The target was peptidase inhibitor I78 from Erythrobacteraceae, or possibly a single domain of it.

Target sequence: MASTAGNGADRAEAVPPPSNAMVCDAAPAQSFAGRGADQAVGDAILKASGARSLRWGPPNSAWTMDYREDRVNVRYDAQMIITDITCG

Starting nanobody, numbered sequentially along the chain: QVQLVESGGGLVQAGGSLRLSCAASGRTSNIFEYGWFRQAPGKERDIVAAIGSGSGSTYYADSVKGRFTISRDNAKNTVYLQMNSLKPEDTAVYYCNADWYDFDTGEGDDSWGQGTQVTVSS

Backbone model:
């Protein structure tokens, strides 16, 4: 195995994101749907999506009506399970 | 769980400056992001600027980039909006917003301040 064992430290190429170009793409983050909502999973979603910020959506809460291309939105249910991951 | 109180609004001539403040209290450690929004008469409430509570990452609406600056004083749990080169179209009620989440209980929501009026005369 060319990669060393670790928590994915050997998975990533050290390519910095483009300067000032933090545009959300929800597709790479979809594998996190069904996972428990917590800060560690949120950090992984933020990194996978390329977004600058993450907004959590608890059950029955309404989000503000603004659209932000740099934000990933993560909805979770009453059991704290992630149900939807979208950009905006 | 989180209370927000805005201050600093008022009447100012075009080209002038104002500094808005938003003091947060309550469970402020649960806040993930602060935002400033504004609502002009007959219009929807629009985002102006936002700042991450831990990261300090900022976001600005295109209409205010280069003129407005959001900042935070962590020791005071206070967020500021420095508004320079004000224009009549900046006239609105400005609202502070905080997105908060408590993963221990599953609770979370947006908290809003009461709003502060900014009026820019020509």
């Amino acid at each position: 195995m060319a990669s060393t064992a670790g928590n994915g430290a050997d998975r990533a190429e050290a390519v910095p994101p483009p300067s000032n170009a933090m545009v959300c793409d929800a597709a790479p983050a979809q594998s996190f749907a069904g996972r428990g909502a917590d800060q560690a999973v949120g950090d992984a979603i933020l990194k996978a999506s390329g977004a600058r910020s993450l907004r959590w959506g608890p059950p029955n809460s309404a989000w503000t009506m603004d659209y932000r291309e740099d934000r990933v939105n993560v909805r979770y249910d009453a059991q704290m399970i992630i149900t939807d991951i979208t950009c905006g | 769980q989180v209370q927000l109180v805005e201050s600093g609004g008022g009447l100012v001539q075009a080209g002038g400056s104002l500094r808005l403040s938003c003091a947060a209290s309550g469970r402020t450690s649960n806040i993930f992001e602060y935002g400033w929004f504004r609502q002009a008469p007959g219009k929807e409430r629009d985002i102006v600027a936002a700042i991450g509570s831990g990261s300090g990452s900022t976001y600005y609406a295109d209409s205010v980039k280069g003129r407005f600056t959001i900042s935070r004083d962590n020791a005071k749990n206070t967020v500021y909006l420095q508004m320079n080169s004000l224009k009549p179209e900046d006239t609105a009620v400005y609202y502070c917003n905080a997105d908060w989440y408590d993963f221990d209980t599953g609770e979370g929501d947006d908290s809003w301040g009461q709003g502060t009026q900014v009026t820019v005369s020509s």

All structures and changes in binding described here were computed predictions, not experimental observations.

In the first round, Y101E/F103V seemed to diminish predicted affinity. Both mutations lay in the binder's CDR3, where Y101 had hydrogen-bonded to the backbone of target W56 and packed against W56 and P58, while F103 had covered target A37, D38, Q39, W56 and M80. The variant could not be placed reliably on the target. Removing two aromatic rings from around W56 was a plausible cause, although their contributions could not be separated, and the starting design remained the running best.

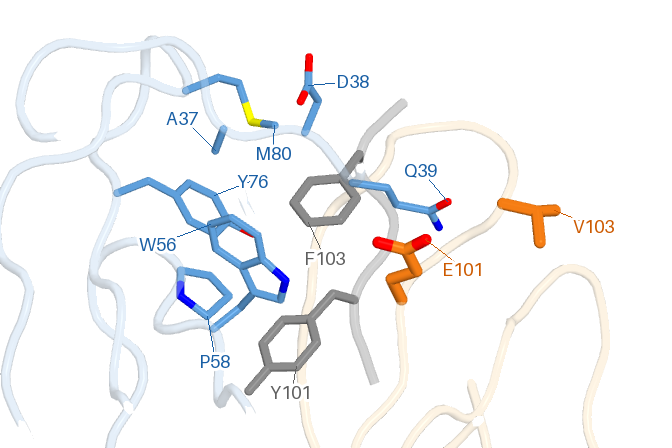
Y101E/F103V laid onto the earlier pose, with old side chains in gray, new ones in orange, and target A37, D38, Q39, W56, P58, Y76 and M80 in blue. Throughout, dashed lines are the polar contacts of just the one model drawn; only those that persist from model to model count as bonds in the text.

For the F103G variant, predicted binding deteriorated, and the mutation was discarded. Glycine left no side chain to cover the target patch formed by A37, D38, Q39, W56 and M80, and no dependable pose emerged. Because this mutation stood alone, it suggested that the phenyl ring mattered in its own right.

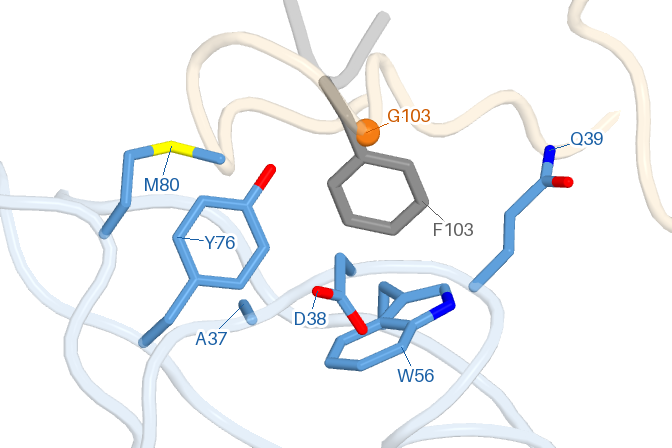
F103G superposed on the earlier pose, beside target A37, D38, Q39, W56 and M80.

The computed effect of Y101V on binding was favorable. Valine gave up the tyrosine's hydrogen bond to the target W56 backbone and its contact with P58, but still lay against W56 and now met Y76. Elsewhere, binder F32 gained contact with target R55, and binder Y59 lost contact with target D70. The hydrogen bond was evidently dispensable, perhaps because a compact, nonpolar side chain fitted better beside the two target rings. This variant became the running best.

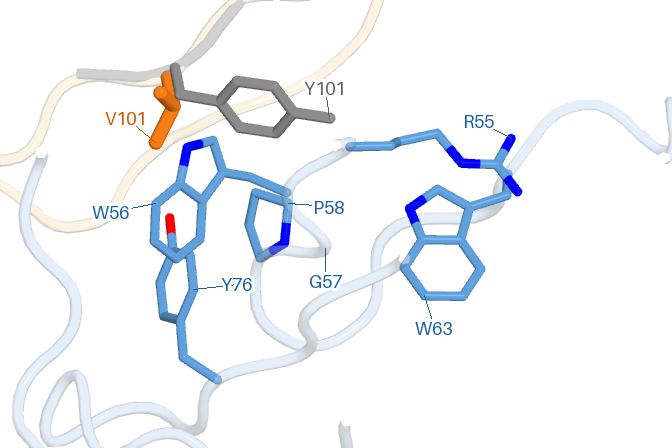
Y101V among target R55, W56, G57, P58, W63 and Y76.

Compared with the new running best, the F103L variant was expected to bind far more weakly. Leucine preserved the hydrophobic character of this CDR3 position, yet no convincing complex was obtained. Together with the glycine result, this implied that the target surface around Q39, W56 and M80 favored a broad, flat ring and that hydrophobicity alone was insufficient. F103 was retained.

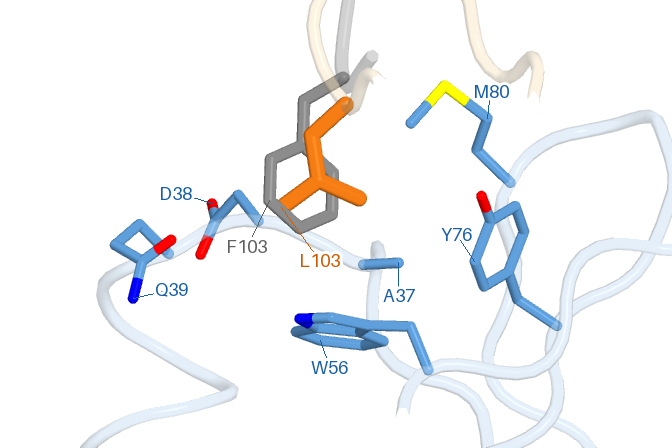
F103L facing target A37, D38, Q39, W56, Y76 and M80.

The likely effect of Y59P/D99E was much weaker binding in the model. Binder Y59, in CDR2, had rested against target R68, whereas binder D99, in CDR3, had only grazed target R55. The new contacts could not be established. Proline removed an aromatic surface and may have distorted the backbone, but the longer acidic side chain at position 99 could also have contributed. Neither mutation was kept.

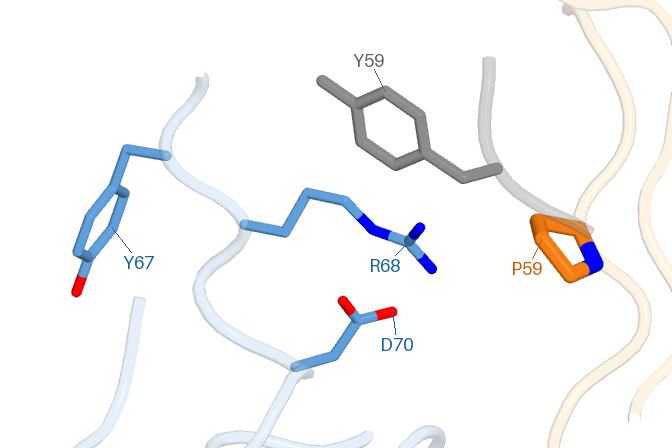
Y59P near target Y67, R68 and D70.

F32W/V101S seemed to reduce predicted affinity sharply and was set aside. In the running best, F32 of CDR1 had lain against target R55 and W56, and binder V101 against target W56 and Y76. The variant had no trustworthy pose. A bulkier ring may have crowded W56, or the small, polar serine may have left it poorly covered.

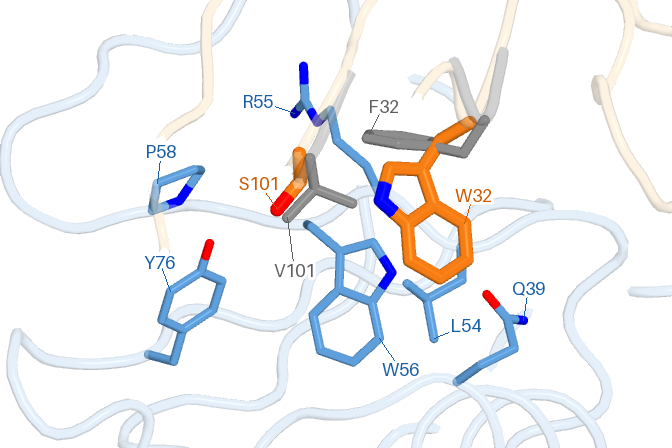
F32W/V101S laid onto the earlier pose, with target Q39, L54, R55, W56, P58 and Y76.

For the A50L variant, modelled binding deteriorated greatly. This CDR2 alanine had made only marginal contact with target R68, and with leucine in its place the binding mode became uncertain. Since R68 also formed a salt bridge with binder E33 and packed against binder Y59, extra bulk may have disturbed an already occupied site. The alanine stayed.

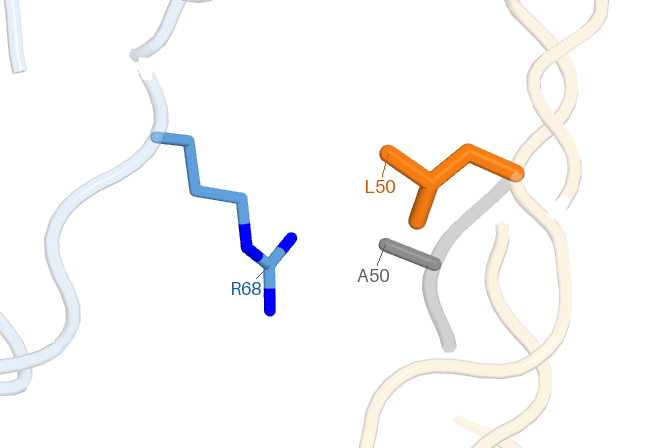
A50L beside target R68.

The predicted effect of D99N was unfavorable. Where the CDR3 aspartate had merely brushed target R55, asparagine formed a hydrogen bond to the target W56 backbone. Binder E33 also gained a hydrogen bond to target S53, while binder F32 lost its packing against R55. That loss, or the removal of a negative charge near the arginine, may have outweighed the new hydrogen bonds. The running best was unchanged.

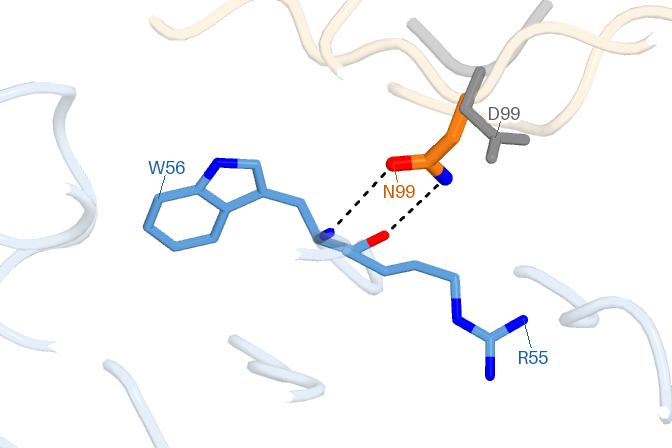
D99N next to target R55 and W56.

One would have expected the A50M/S57G variant, altered twice in CDR2, to bind more weakly than the running best. Methionine, like alanine, scarcely reached target R68. Glycine still hydrogen-bonded to the backbone of target R52, through its own backbone, but lacked the serine's packing against that residue. In the binder framework, F37 and W112 lost contact with target T64, and I47 with target D66. These losses suggested a shift in how the nanobody sat, attributable to neither mutation alone, and both were dropped.

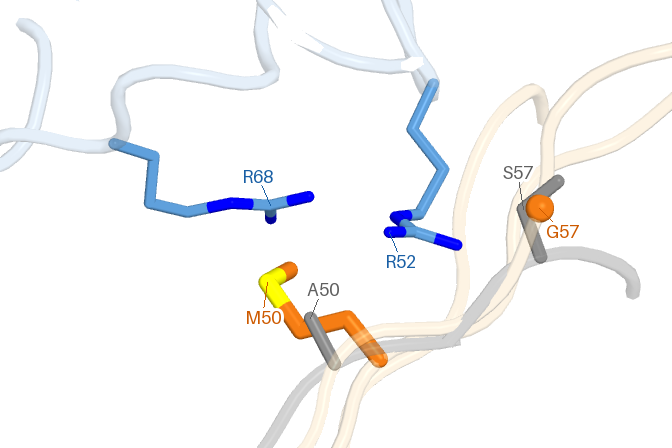
A50M/S57G with target R52 and R68.

With G108K/D109P, binding was predicted to become much weaker. Both CDR3 residues had lain at the edge of the interface, lightly touching target P58 and, in the case of G108, target S61. Such faint contacts did not explain so large a loss, and the variant gave no reliable structure of the complex. Replacing a flexible glycine and introducing a rigid proline may have reshaped the loop. The pair was rejected.

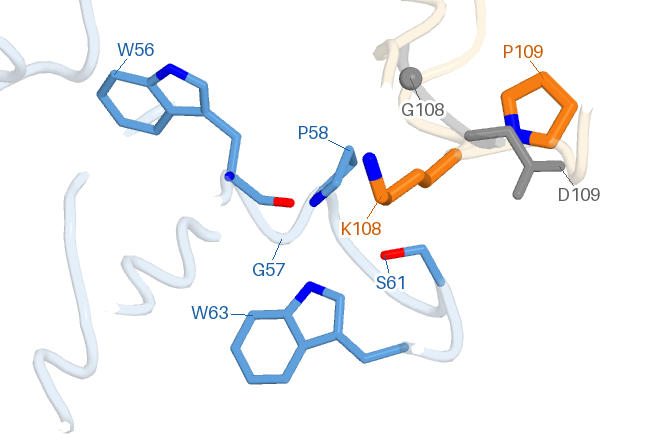
G108K/D109P superposed on the earlier pose, near target W56, G57, P58, S61 and W63.

G106L appeared to lower computed affinity and was not carried forward. The backbone of this CDR3 glycine had hydrogen-bonded to target Y76, whereas leucine packed against target A78 and M80. Binder F103 also gained contact with Y76, and binder Y59 with target D70. The added packing apparently did not compensate for losing the hydrogen bond or the backbone freedom of glycine.

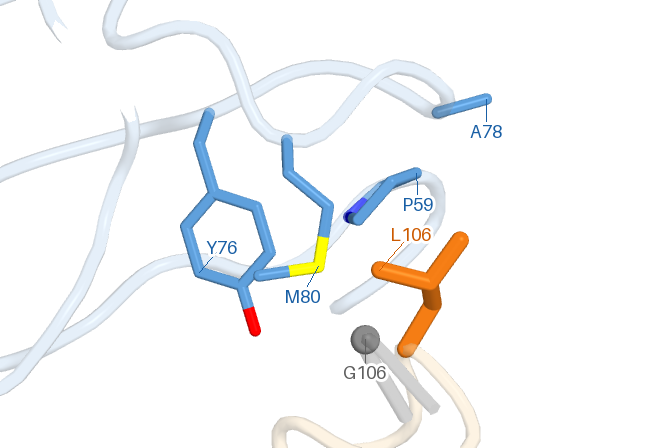
G106L among target P59, Y76, A78 and M80.

For the F32W/F103R variant, predicted binding fell steeply, so the running best stood. Both binder phenylalanines had contacted target W56, with F32 also meeting R55 and F103 spanning the patch that included A37 and M80. No pose could be assigned with confidence. Arginine may have been a poor substitute for a nonpolar ring despite the nearby target D38, but tryptophan was again not tested alone, so responsibility remained unresolved.

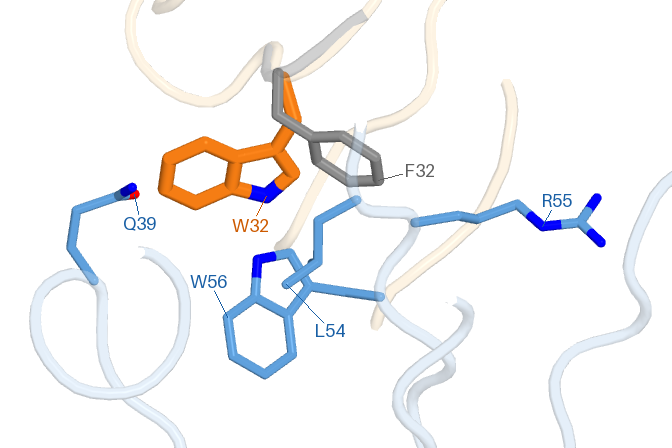
F32W laid onto the earlier pose, beside target Q39, L54, R55 and W56.

The modelled effect of G108A on binding was unfavorable. The added methyl group turned a glancing CDR3 contact with target P58 into real packing, and binder F32, E33 and Y59 gained contacts with target L54, S53 and D70, respectively. Binder V101, however, no longer met target Y76. That loss or a preference of the loop for glycine might have been responsible, but the contacts offered no clear explanation. G108 was kept.

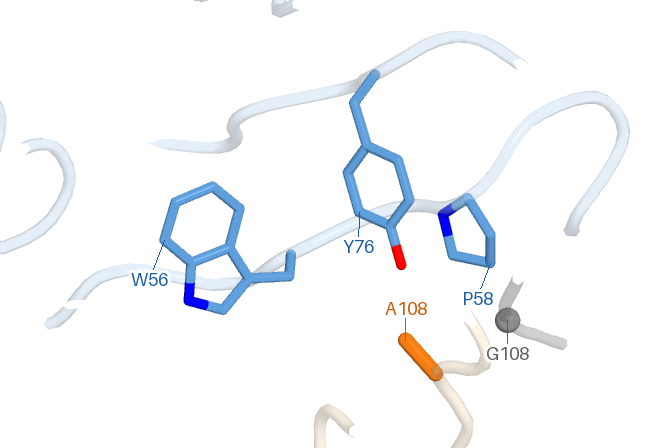
G108A with target W56, P58 and Y76.

The Y59R/G106A variant was expected to bind far less tightly than the running best and was abandoned. It altered both the CDR2 tyrosine lying against target R68 and the CDR3 glycine bonded to target Y76, and its placement was uncertain. Repulsion between the two arginines was one possible cause, and the loss of glycine at position 106, as in the leucine variant, was another.

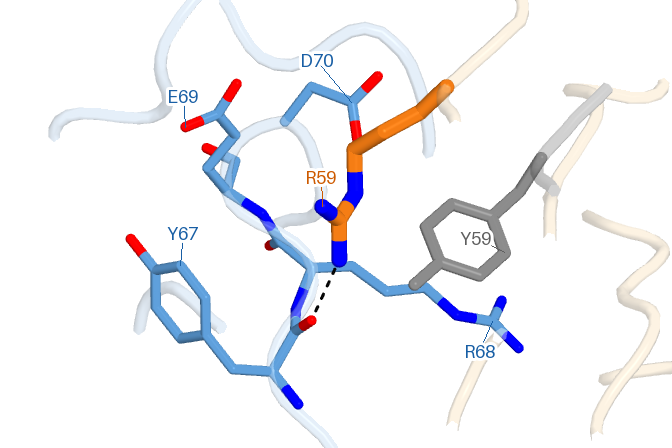
Y59R near target Y67, R68, E69 and D70.

The likely effect of E33R/G52M was a large drop in predicted binding. Binder E33, in CDR1, had formed the salt bridge with target R68, while binder G52, in CDR2, had no consistent target contact. No credible pose was found. Charge reversal would be expected to turn attraction into repulsion, although methionine might also have crowded the binder's own loop. Neither mutation was adopted.

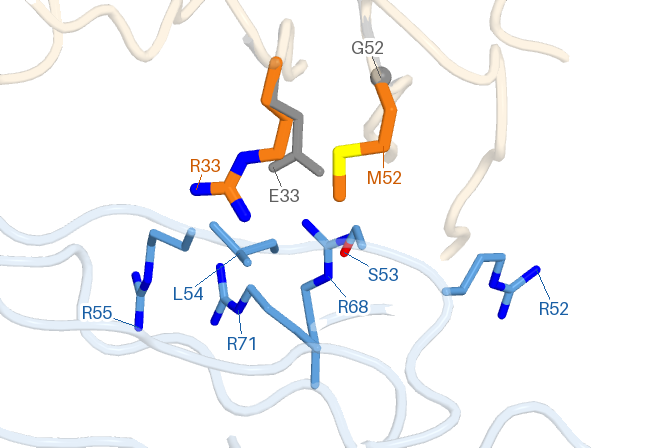
E33R/G52M superposed on the earlier pose, with target R52, S53, L54, R55, R68 and R71.

F32K seemed to enhance predicted affinity. This CDR1 position exchanged aromatic packing against target R55 and W56 for a hydrogen bond to target Q39. The long, flexible lysine can donate a hydrogen bond to a carbonyl oxygen, and this polar pairing may have suited the site better than a ring did. The mutation joined Y101V in the running best.

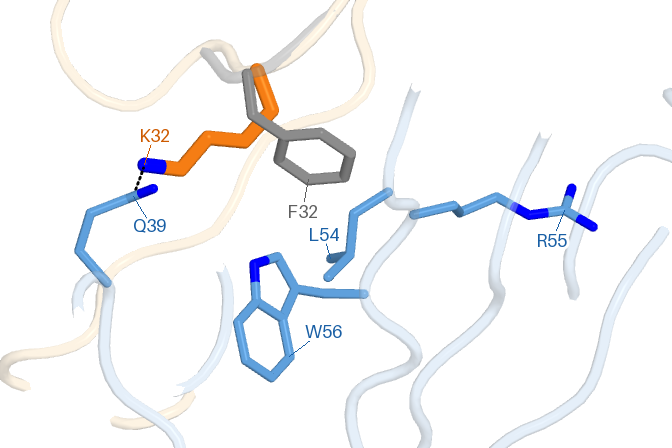
F32K beside target Q39, L54, R55 and W56.

For the S57A/N97Q variant, modelled binding improved, and both mutations entered the running best. By this stage S57 of CDR2 made only slight contact with target R52, as did the alanine that replaced it. N97 of CDR3 had skimmed target T64, whereas glutamine had no persistent partner on the target. The contacts did not account for the gain, and neither mutation could be credited individually.

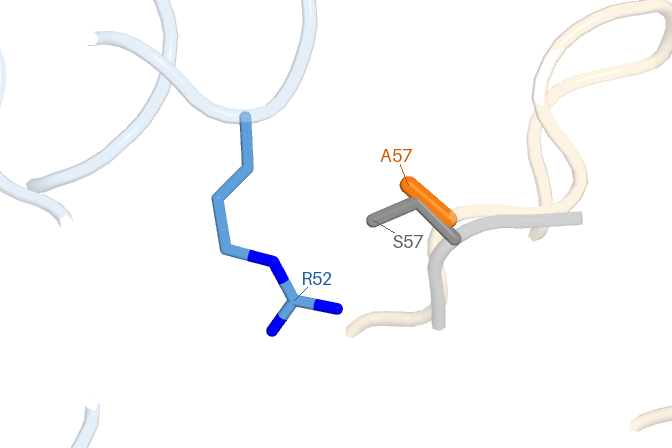
S57A next to target R52.

The best design overall therefore carried F32K/S57A/N97Q/Y101V. It was predicted to bind far better than the starting nanobody, although its interface was modelled with only moderate confidence.

Final sequence: QVQLVESGGGLVQAGGSLRLSCAASGRTSNIKEYGWFRQAPGKERDIVAAIGSGSGATYYADSVKGRFTISRDNAKNTVYLQMNSLKPEDTAVYYCQADWVDFDTGEGDDSWGQGTQVTVSS

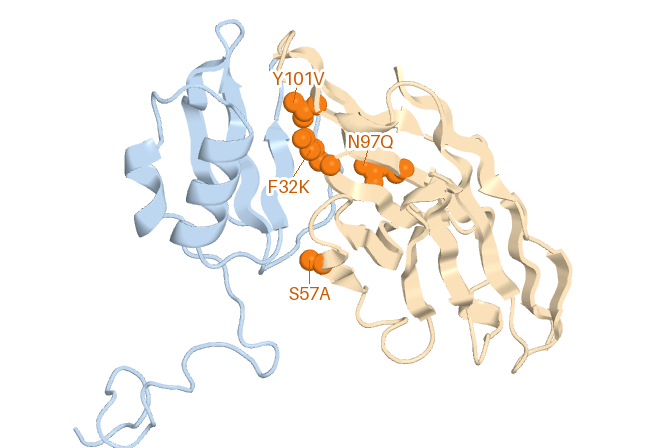
The final complex, with the target in pale blue, the binder in pale orange, and the F32K/S57A/N97Q/Y101V side chains as orange spheres.

Taken together, the predictions favored a binder that engaged target W56 through CDR3, with phenylalanine at position 103 also covering target A37, D38, Q39 and M80, a compact nonpolar valine at 101, and glycine at 106 making a backbone hydrogen bond to target Y76. Around target R68, they favored retaining an acidic residue at binder position 33, tyrosine at 59 and a small side chain at 50. Lysine was preferred at position 32, where it reached target Q39, and binder A57 and Q97 were favored as a pair. The final interface also included a backbone hydrogen bond from binder T58 to target R52 and hydrophobic framework residues F37, I47 and W112 against the target's T64 and D66 region, although none of these positions was varied.

The predictions disfavored replacing binder F103, enlarging A50, neutralizing D99 or substituting G106 or G108, and, on the weaker evidence of paired mutations, placing arginine opposite target R68. Added contacts were no guarantee of improvement, since several variants gained packing or hydrogen bonds and were still predicted to bind more weakly.